Editing a helical minibinder against a Leptospira DNA-binding protein

The starting design was a 65-residue, three-helix minibinder set against a helix-turn-helix DNA-binding protein from Leptospira, or possibly one domain of it.

Target: MTDEAKRLQKFMKQLGLTQVQIANETGYSQASISRYINGRDMDMQFLLKLKERYNANPIWFPTGEGSMFLSSSEELDKQTDEIRFLIRGLKEREGMLQFVQRIVKTTDSEWKKVQEMVRLLLGQDD

Starting binder: MSQALFDLIHDFFARGISSTEGDLRFILRYIDIYREDNGDPDIPANDVLDALERDLDIYKAWAKQ

Folding the sequences together gives this model.
């Protein structure tokens, strides 16, 4: 049994889905679902149907990477907004990106020294 | 958007990283890969950050379909 087929069976067990239910919801034949469970490579159209119907993560089945389900639309919006906030901060202050690039490359010992200097100059955060 | 950049963005959001350090490391990785994909280590950082904003919109649209 392939790892992809094992993940499909885990997905079905977690949601309490039968082969008939998946066939009905995706428009695939039960014979096709049976073949996927027995190790036939799941095609992209099938994975996209699982995404559409169950919020399934289409990358998770073939790779095991990430989670079984995608993040909600609201959580995705929140995550992208957080990144945009940081991008705007990096753009607005001259030298900020270069400073961050240098800081990320520090050792743990160097990082602690940087944190102490910031605390002495700017006061305690939070 | 290249496959490498798509994979980076997808992996980042699928892992659910929610720390400022994690977010910054993601941004820095994007910049490195973007410059490498274009064969130009001197692309202005602000141009790359603009590209990241567009790629986030593309990824979000893909993830919601």
């Amino acid at each position: 049994m392939t790892d992809e087929a094992k993940r499909l069976q885990k997905f079905m067990k977690q949601l309490g889905l039968t082969q008939v239910q998946i066939a009905n919801e995706t428009g695939y034949s039960q014979a096709s679902i049976s073949r996927y469970i027995n190790g036939r490579d799941m095609d992209m159209q099938f994975l996209l149907k699982l995404k559409e119907r169950y919020n399934a993560n289409p990358i998770w089945f073939p790779t095991g990477e990430g989670s079984m389900f995608l993040s909600s639309s609201e959580e995705l919006d929140k995550q992208t907004d957080e990144i945009r906030f940081l991008i705007r901060g990096l753009k607005e202050r001259e030298g900020m990106l270069q400073f961050v690039q240098r800081i990320v490359k520090t050792t743990d010992s160097e990082w602690k020294k940087v944190q102490e200097m910031v605390r002495l100059l700017l006061g305690q955060d939070d | 958007m290249s496959q490498a950049l798509f994979d980076l963005i997808h992996d980042f959001f699928a892992r659910g990283i929610s720390s400022t350090e994690g977010d910054l490391r993601f941004i820095l990785r994007y910049i490195d890969i973007y410059r490498e994909d274009n064969g130009d280590p001197d692309i202005p950082a602000n141009d790359v950050l603009d590209a990241l904003e567009r790629d986030l919109d593309i990824y979000k649209a893909w993830a919601k379909q």

The binder's F12, F26, I27, L49, L52 and L56 gathered around the target's I83 and I87. Along one edge, the binder's D50, E53 and D57 formed salt bridges with the target's R84 and K91. All structures and outcomes here were computed, and none reflects a measured affinity. Each candidate was built from, and compared with, the best design so far, called the reference. Edits always name binder residues.

The first candidate combined I27L and A63G. I27, in helix 2, had packed against the target's I83, L86 and L90, while A63 grazed its L76. It scored below the reference. L27 kept L86 and reached I87 but left I83 and L90. Leucine may have fitted less well, or glycine may have loosened helix 3.

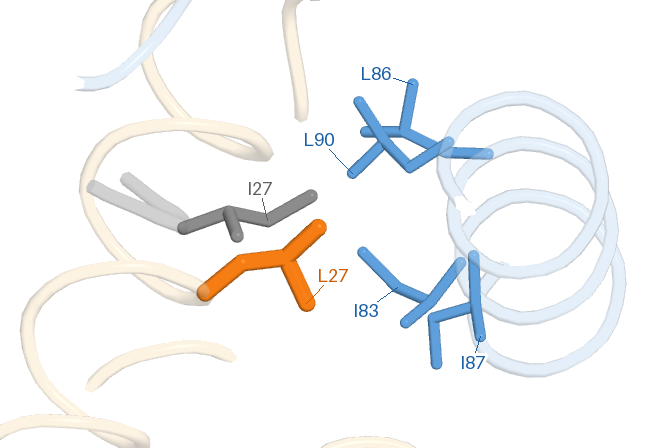
I27L beside the target's I83, L86, I87 and L90, with the old side chain gray, the new one orange and target residues blue. Each close-up shows one of several predicted models, with close polar atoms joined by dashes; the description keeps to bonds found in a majority of the models.

Next came L28H, where leucine had rested on the target's Q101 and V104, and D50Y, where aspartate had paired with its K91. The predicted effect was negative. H28 shifted to V104 and K105, and Y50 only brushed K91, so a lost salt bridge and a more polar residue at 28 were both plausible costs.

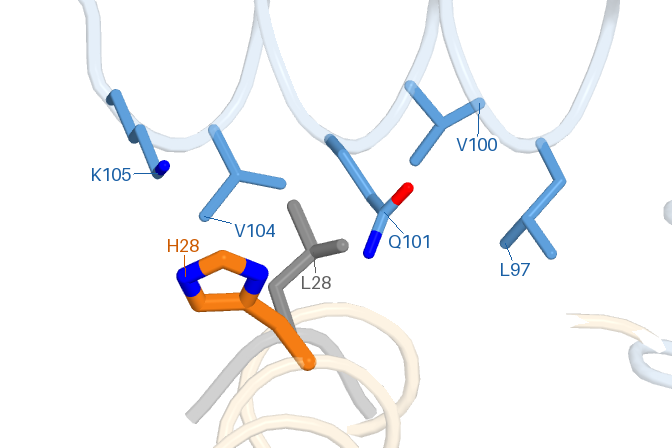
L28H with the target's Q101, V104 and K105.

F12D, L49N and Q65E followed. F12 had covered the target's I83 and L49 its I87 and K91, while the binder's Q65 had no lasting partner. This candidate scored far below the reference, and no reliable binding pose emerged. Making two central hydrophobic residues polar probably undermined the interface or the binder's own fold.

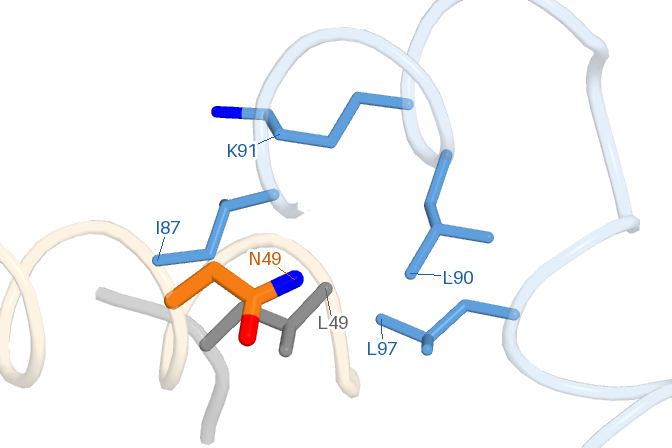
L49N with the target's I87, L90, K91 and L97.

D23K and K64L removed an aspartate lying near the target's like-charged E82 and a lysine that bonded to its S73 and D77. The pair scored above the reference and was carried forward. K23 formed a salt bridge with E82, and L64 packed on S73 and L76. Turning repulsion into attraction was the likeliest explanation, though neither edit was tested alone.

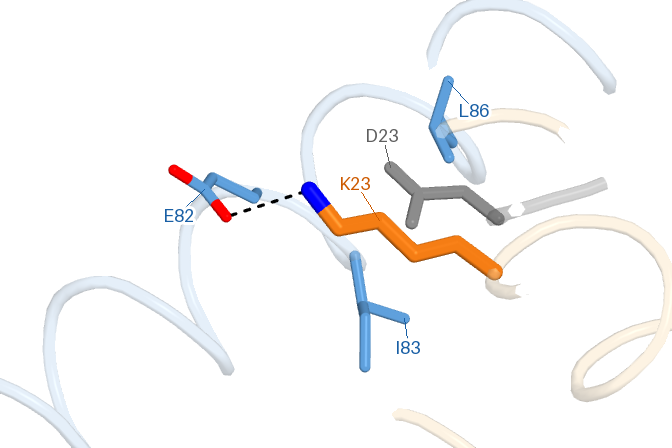
D23K with the target's E82, I83 and L86.

I31K and K60R altered an isoleucine on the target's L97 and a lysine touching its L76 and D77. The predicted effect was neutral, and the reference stayed. K31 kept L97 and hydrogen-bonded to Q101, while R60 kept the D77 salt bridge but left L76. Gains and losses may have cancelled.

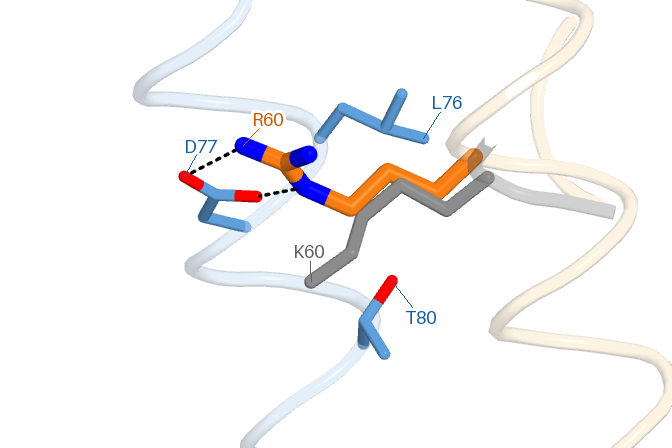
K60R with the target's L76, D77 and T80.

The next edits were H10E, L52F and L64R. H10 had skimmed the target's I59, L52 had sat on its I87, and L64 on its S73 and L76. The predicted effect was positive, and all three entered the reference. E10 paired with the target's K51, F52 spanned I83 and I87, and R64 restored a salt bridge to D77. Fuller hydrophobic coverage and matched charges could each have helped.

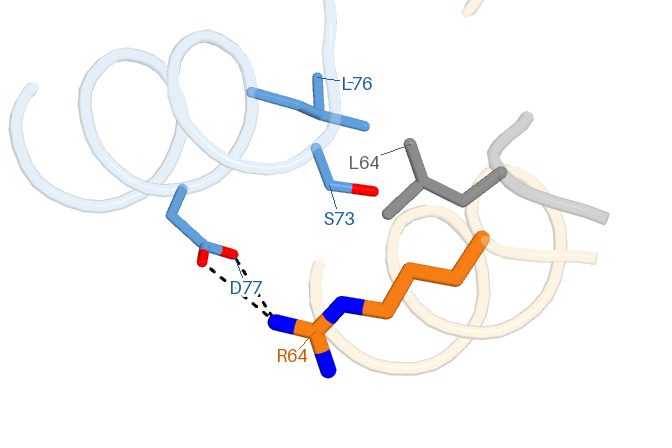
L64R with the target's S73, L76 and D77.

A14V, A45E and Y59F came together. A14 had made a backbone hydrogen bond to the target's N57 and packed on its I59; A45 had grazed its L97, and the binder's Y59 lay on its L76. The candidate scored below the reference. Although E45 hydrogen-bonded to the target's Q98 and Q101, V14 lost the N57 bond and F59 scarcely reached L76. The neighboring binder residue R15 also left the target's I59 and G66, suggesting that valine, branched close to the backbone, sat awkwardly there.

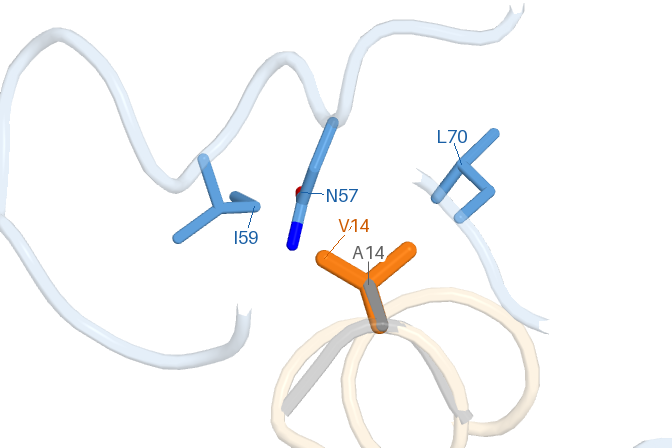
A14V with the target's N57, I59 and L70.

G16S changed a loop glycine just touching the target's G66, and L28F the leucine on its Q101 and V104. Their predicted effect was negative. S16 packed on G66 and F28 added L97 and V100, although the binder's I27 lost L86. The added contacts did not explain the decline; the loop may have needed glycine's flexibility.

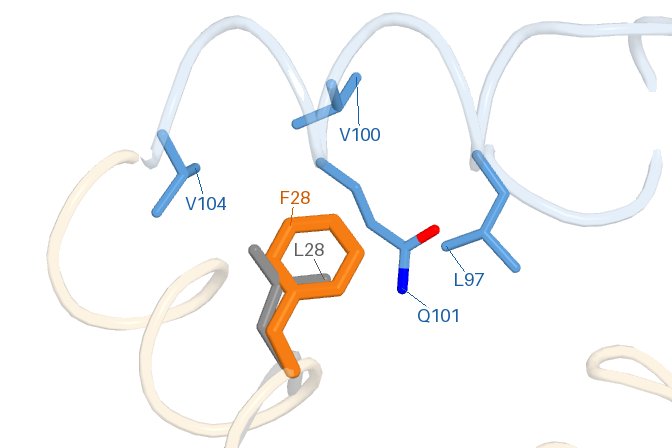
L28F with the target's L97, V100, Q101 and V104.

With L24F and R25E, the original residues had touched the target's L90 and V104, respectively. This candidate scored level with the reference and was not kept. F24 spread across L86, L90 and V100, while E25 made no stable contact, so extra packing brought no net benefit.

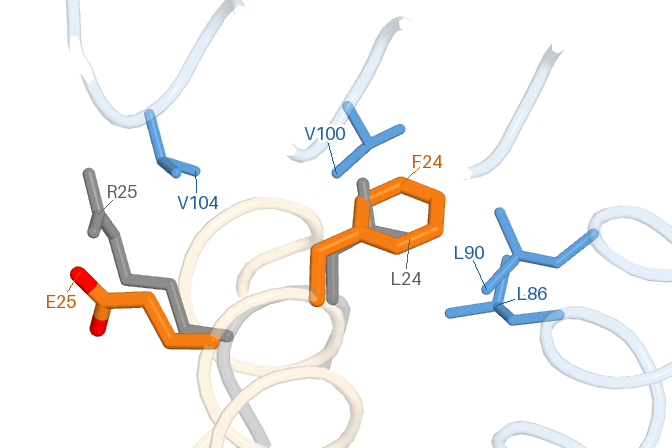
L24F and R25E with the target's L86, L90, V100 and V104.

Another candidate carried D11M, I31H and Y59L. D11 had brushed the target's I59, I31 had packed on its L97, and Y59 on its L76. It fell far below the reference. H31 kept L97 and bonded to Q101, but neither M11 nor L59 held a partner, and the binder's E10 lost its salt bridge. Both replacements of Y59 had weakened contact with L76, hinting that tyrosine mattered, though other edits accompanied each.

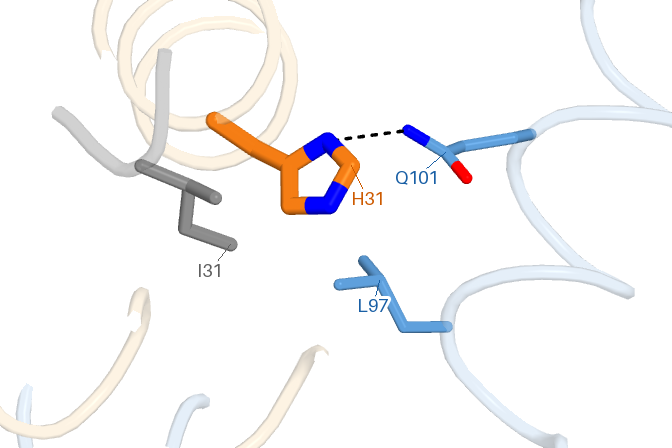
I31H with the target's L97 and Q101.

L24F then returned with R25Y and L49I. L24 had touched the target's L90, R25 its V104, and L49 its I87 and K91. The predicted effect was strongly negative. F24 packed on L86 and L90, Y25 found no partner, and I49 added L90. Meanwhile the binder's I27 lost I83 and L90, and its E53 lost the K91 salt bridge. Since F24 had appeared in a neutral candidate, suspicion fell on Y25 or on I49 displacing its neighbors.

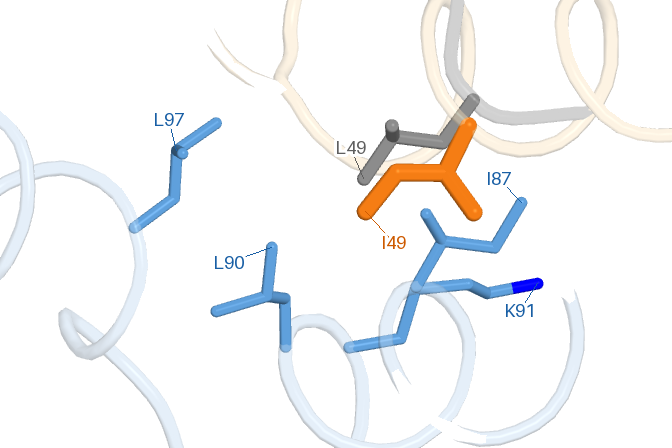
L49I with the target's I87, L90, K91 and L97.

A14L, S18K and A63Y enlarged three small residues. A14 had contacted the target's N57 and I59, S18 had no regular partner, and A63 barely reached its L76. Scoring above the reference, this candidate replaced it. L14 kept the N57 backbone bond and packed on P58 and I59, apparently fitting where valine had not. K18 paired with the target's E75, and Y63 lay across its S71, S73 and L76, hydrogen-bonding to the S71 backbone. Each plausibly extended the interface.

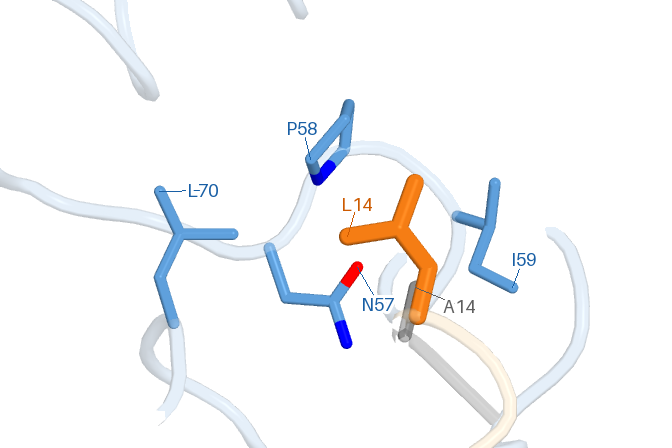
A14L with the target's N57, P58, I59 and L70.

R15K and K18S came next. R15 had packed on the target's I59, paired with its E65 and bonded backbone to backbone with its G66; K18 had paired with its E75. There was no appreciable predicted effect, and the reference stood. Both salt bridges disappeared, but K15 retained the packing and backbone bond, suggesting that these charge pairs contributed little.

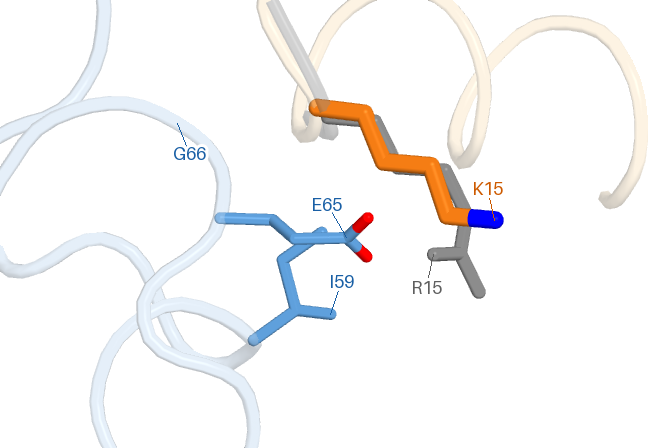
R15K with the target's I59, E65 and G66.

R25A, Y63A and R64K replaced residues engaging the target's V104, its S71, S73 and L76, and its D77, respectively. The candidate scored about even with the reference and was set aside. A25 and A63 gave up nearly all their contacts, while K64 kept D77 and added a hydrogen bond to S73. With K18 and Y63 each reversed at no evident cost, L14 looked the likeliest source of the earlier gain, though it was never isolated.

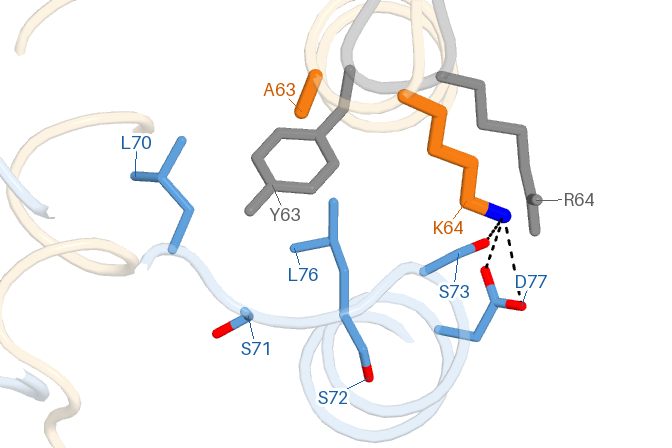
Y63A and R64K with the target's S71, S73, L76 and D77.

Then came E10S, R15N and E53F. By now E10 only grazed the target's K51, R15 held its I59, E65 and G66, and E53 formed salt bridges with its R84, R88 and K91. The result scored far below the reference. S10 lost contact, N15 barely reached the target's loop, and F53 packed on T80, I83, R84 and I87. That packing probably could not replace an acid amid basic residues, although the loosened loop contact may also have counted.

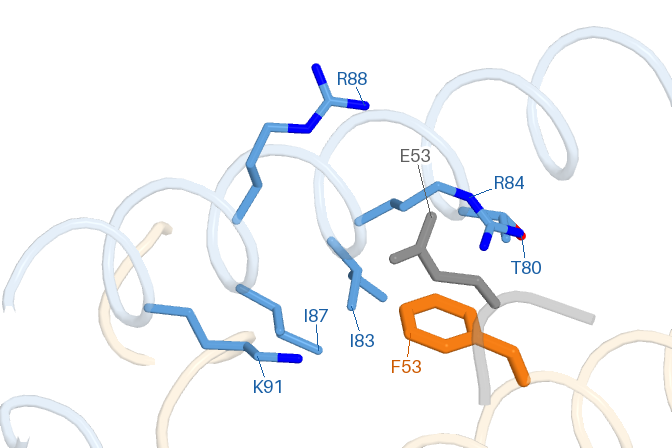
E53F with the target's I83, R84, I87, R88 and K91.

L24A, E53R and L56F changed a leucine on the target's L90 and V100, the same glutamate, and a leucine on its I83. The predicted effect was sharply negative. A24 only skimmed L86, F56 moved to T80, and R53 put positive charge beside the target's R84, which also lost its salt bridge to the binder's D57. Repulsion and lost hydrophobic packing likely compounded each other.

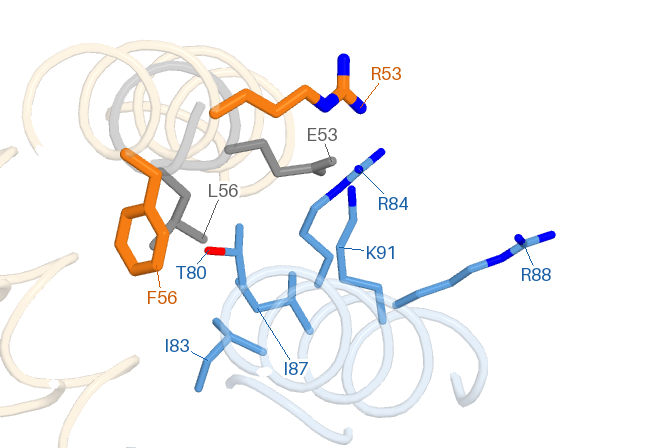
E53R and L56F with the target's T80, I83, R84, R88 and K91.

The best design overall carried H10E, A14L, S18K, D23K, L52F, A63Y and K64R relative to the start. It scored far above the starting design, with a confidently predicted interface.

Final binder: MSQALFDLIEDFFLRGIKSTEGKLRFILRYIDIYREDNGDPDIPANDVLDAFERDLDIYKAWYRQ

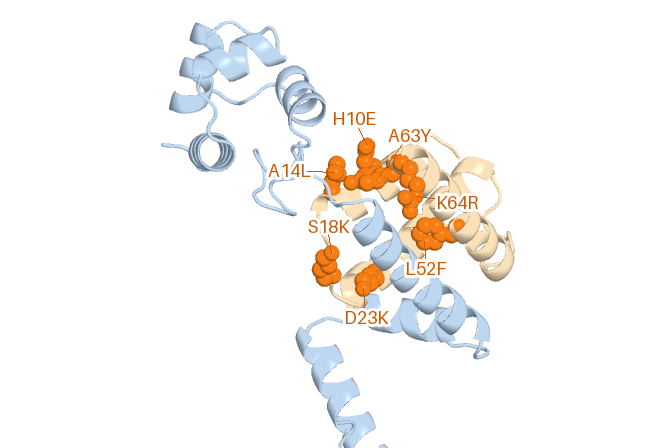
The final complex, with the target pale blue, the binder pale orange and side chains that differ from the start as orange spheres.

For this target, the predictions favor a well-fitted hydrophobic face over its I83, L86, I87 and L90, supplied by the binder's F12, L24, F26, I27, L49, F52 and L56. They favor binder acids at 50, 53 and 57 facing the target's R84, R88 and K91, and bases at 23, 60 and 64 facing its E82 and D77. Around the edges they favor leucine at binder position 14 against the target's P58 and I59, a long side chain at 15, leucine at 28 against its V104, and tyrosine at 59 against its L76. Binder positions 18, 25 and 63 appeared more forgiving. Since edits always came in groups, these preferences are inferences, but they argue against polar residues in the hydrophobic center, removing the acid at 53, and assuming that extra bulk or a similar aliphatic side chain will fit.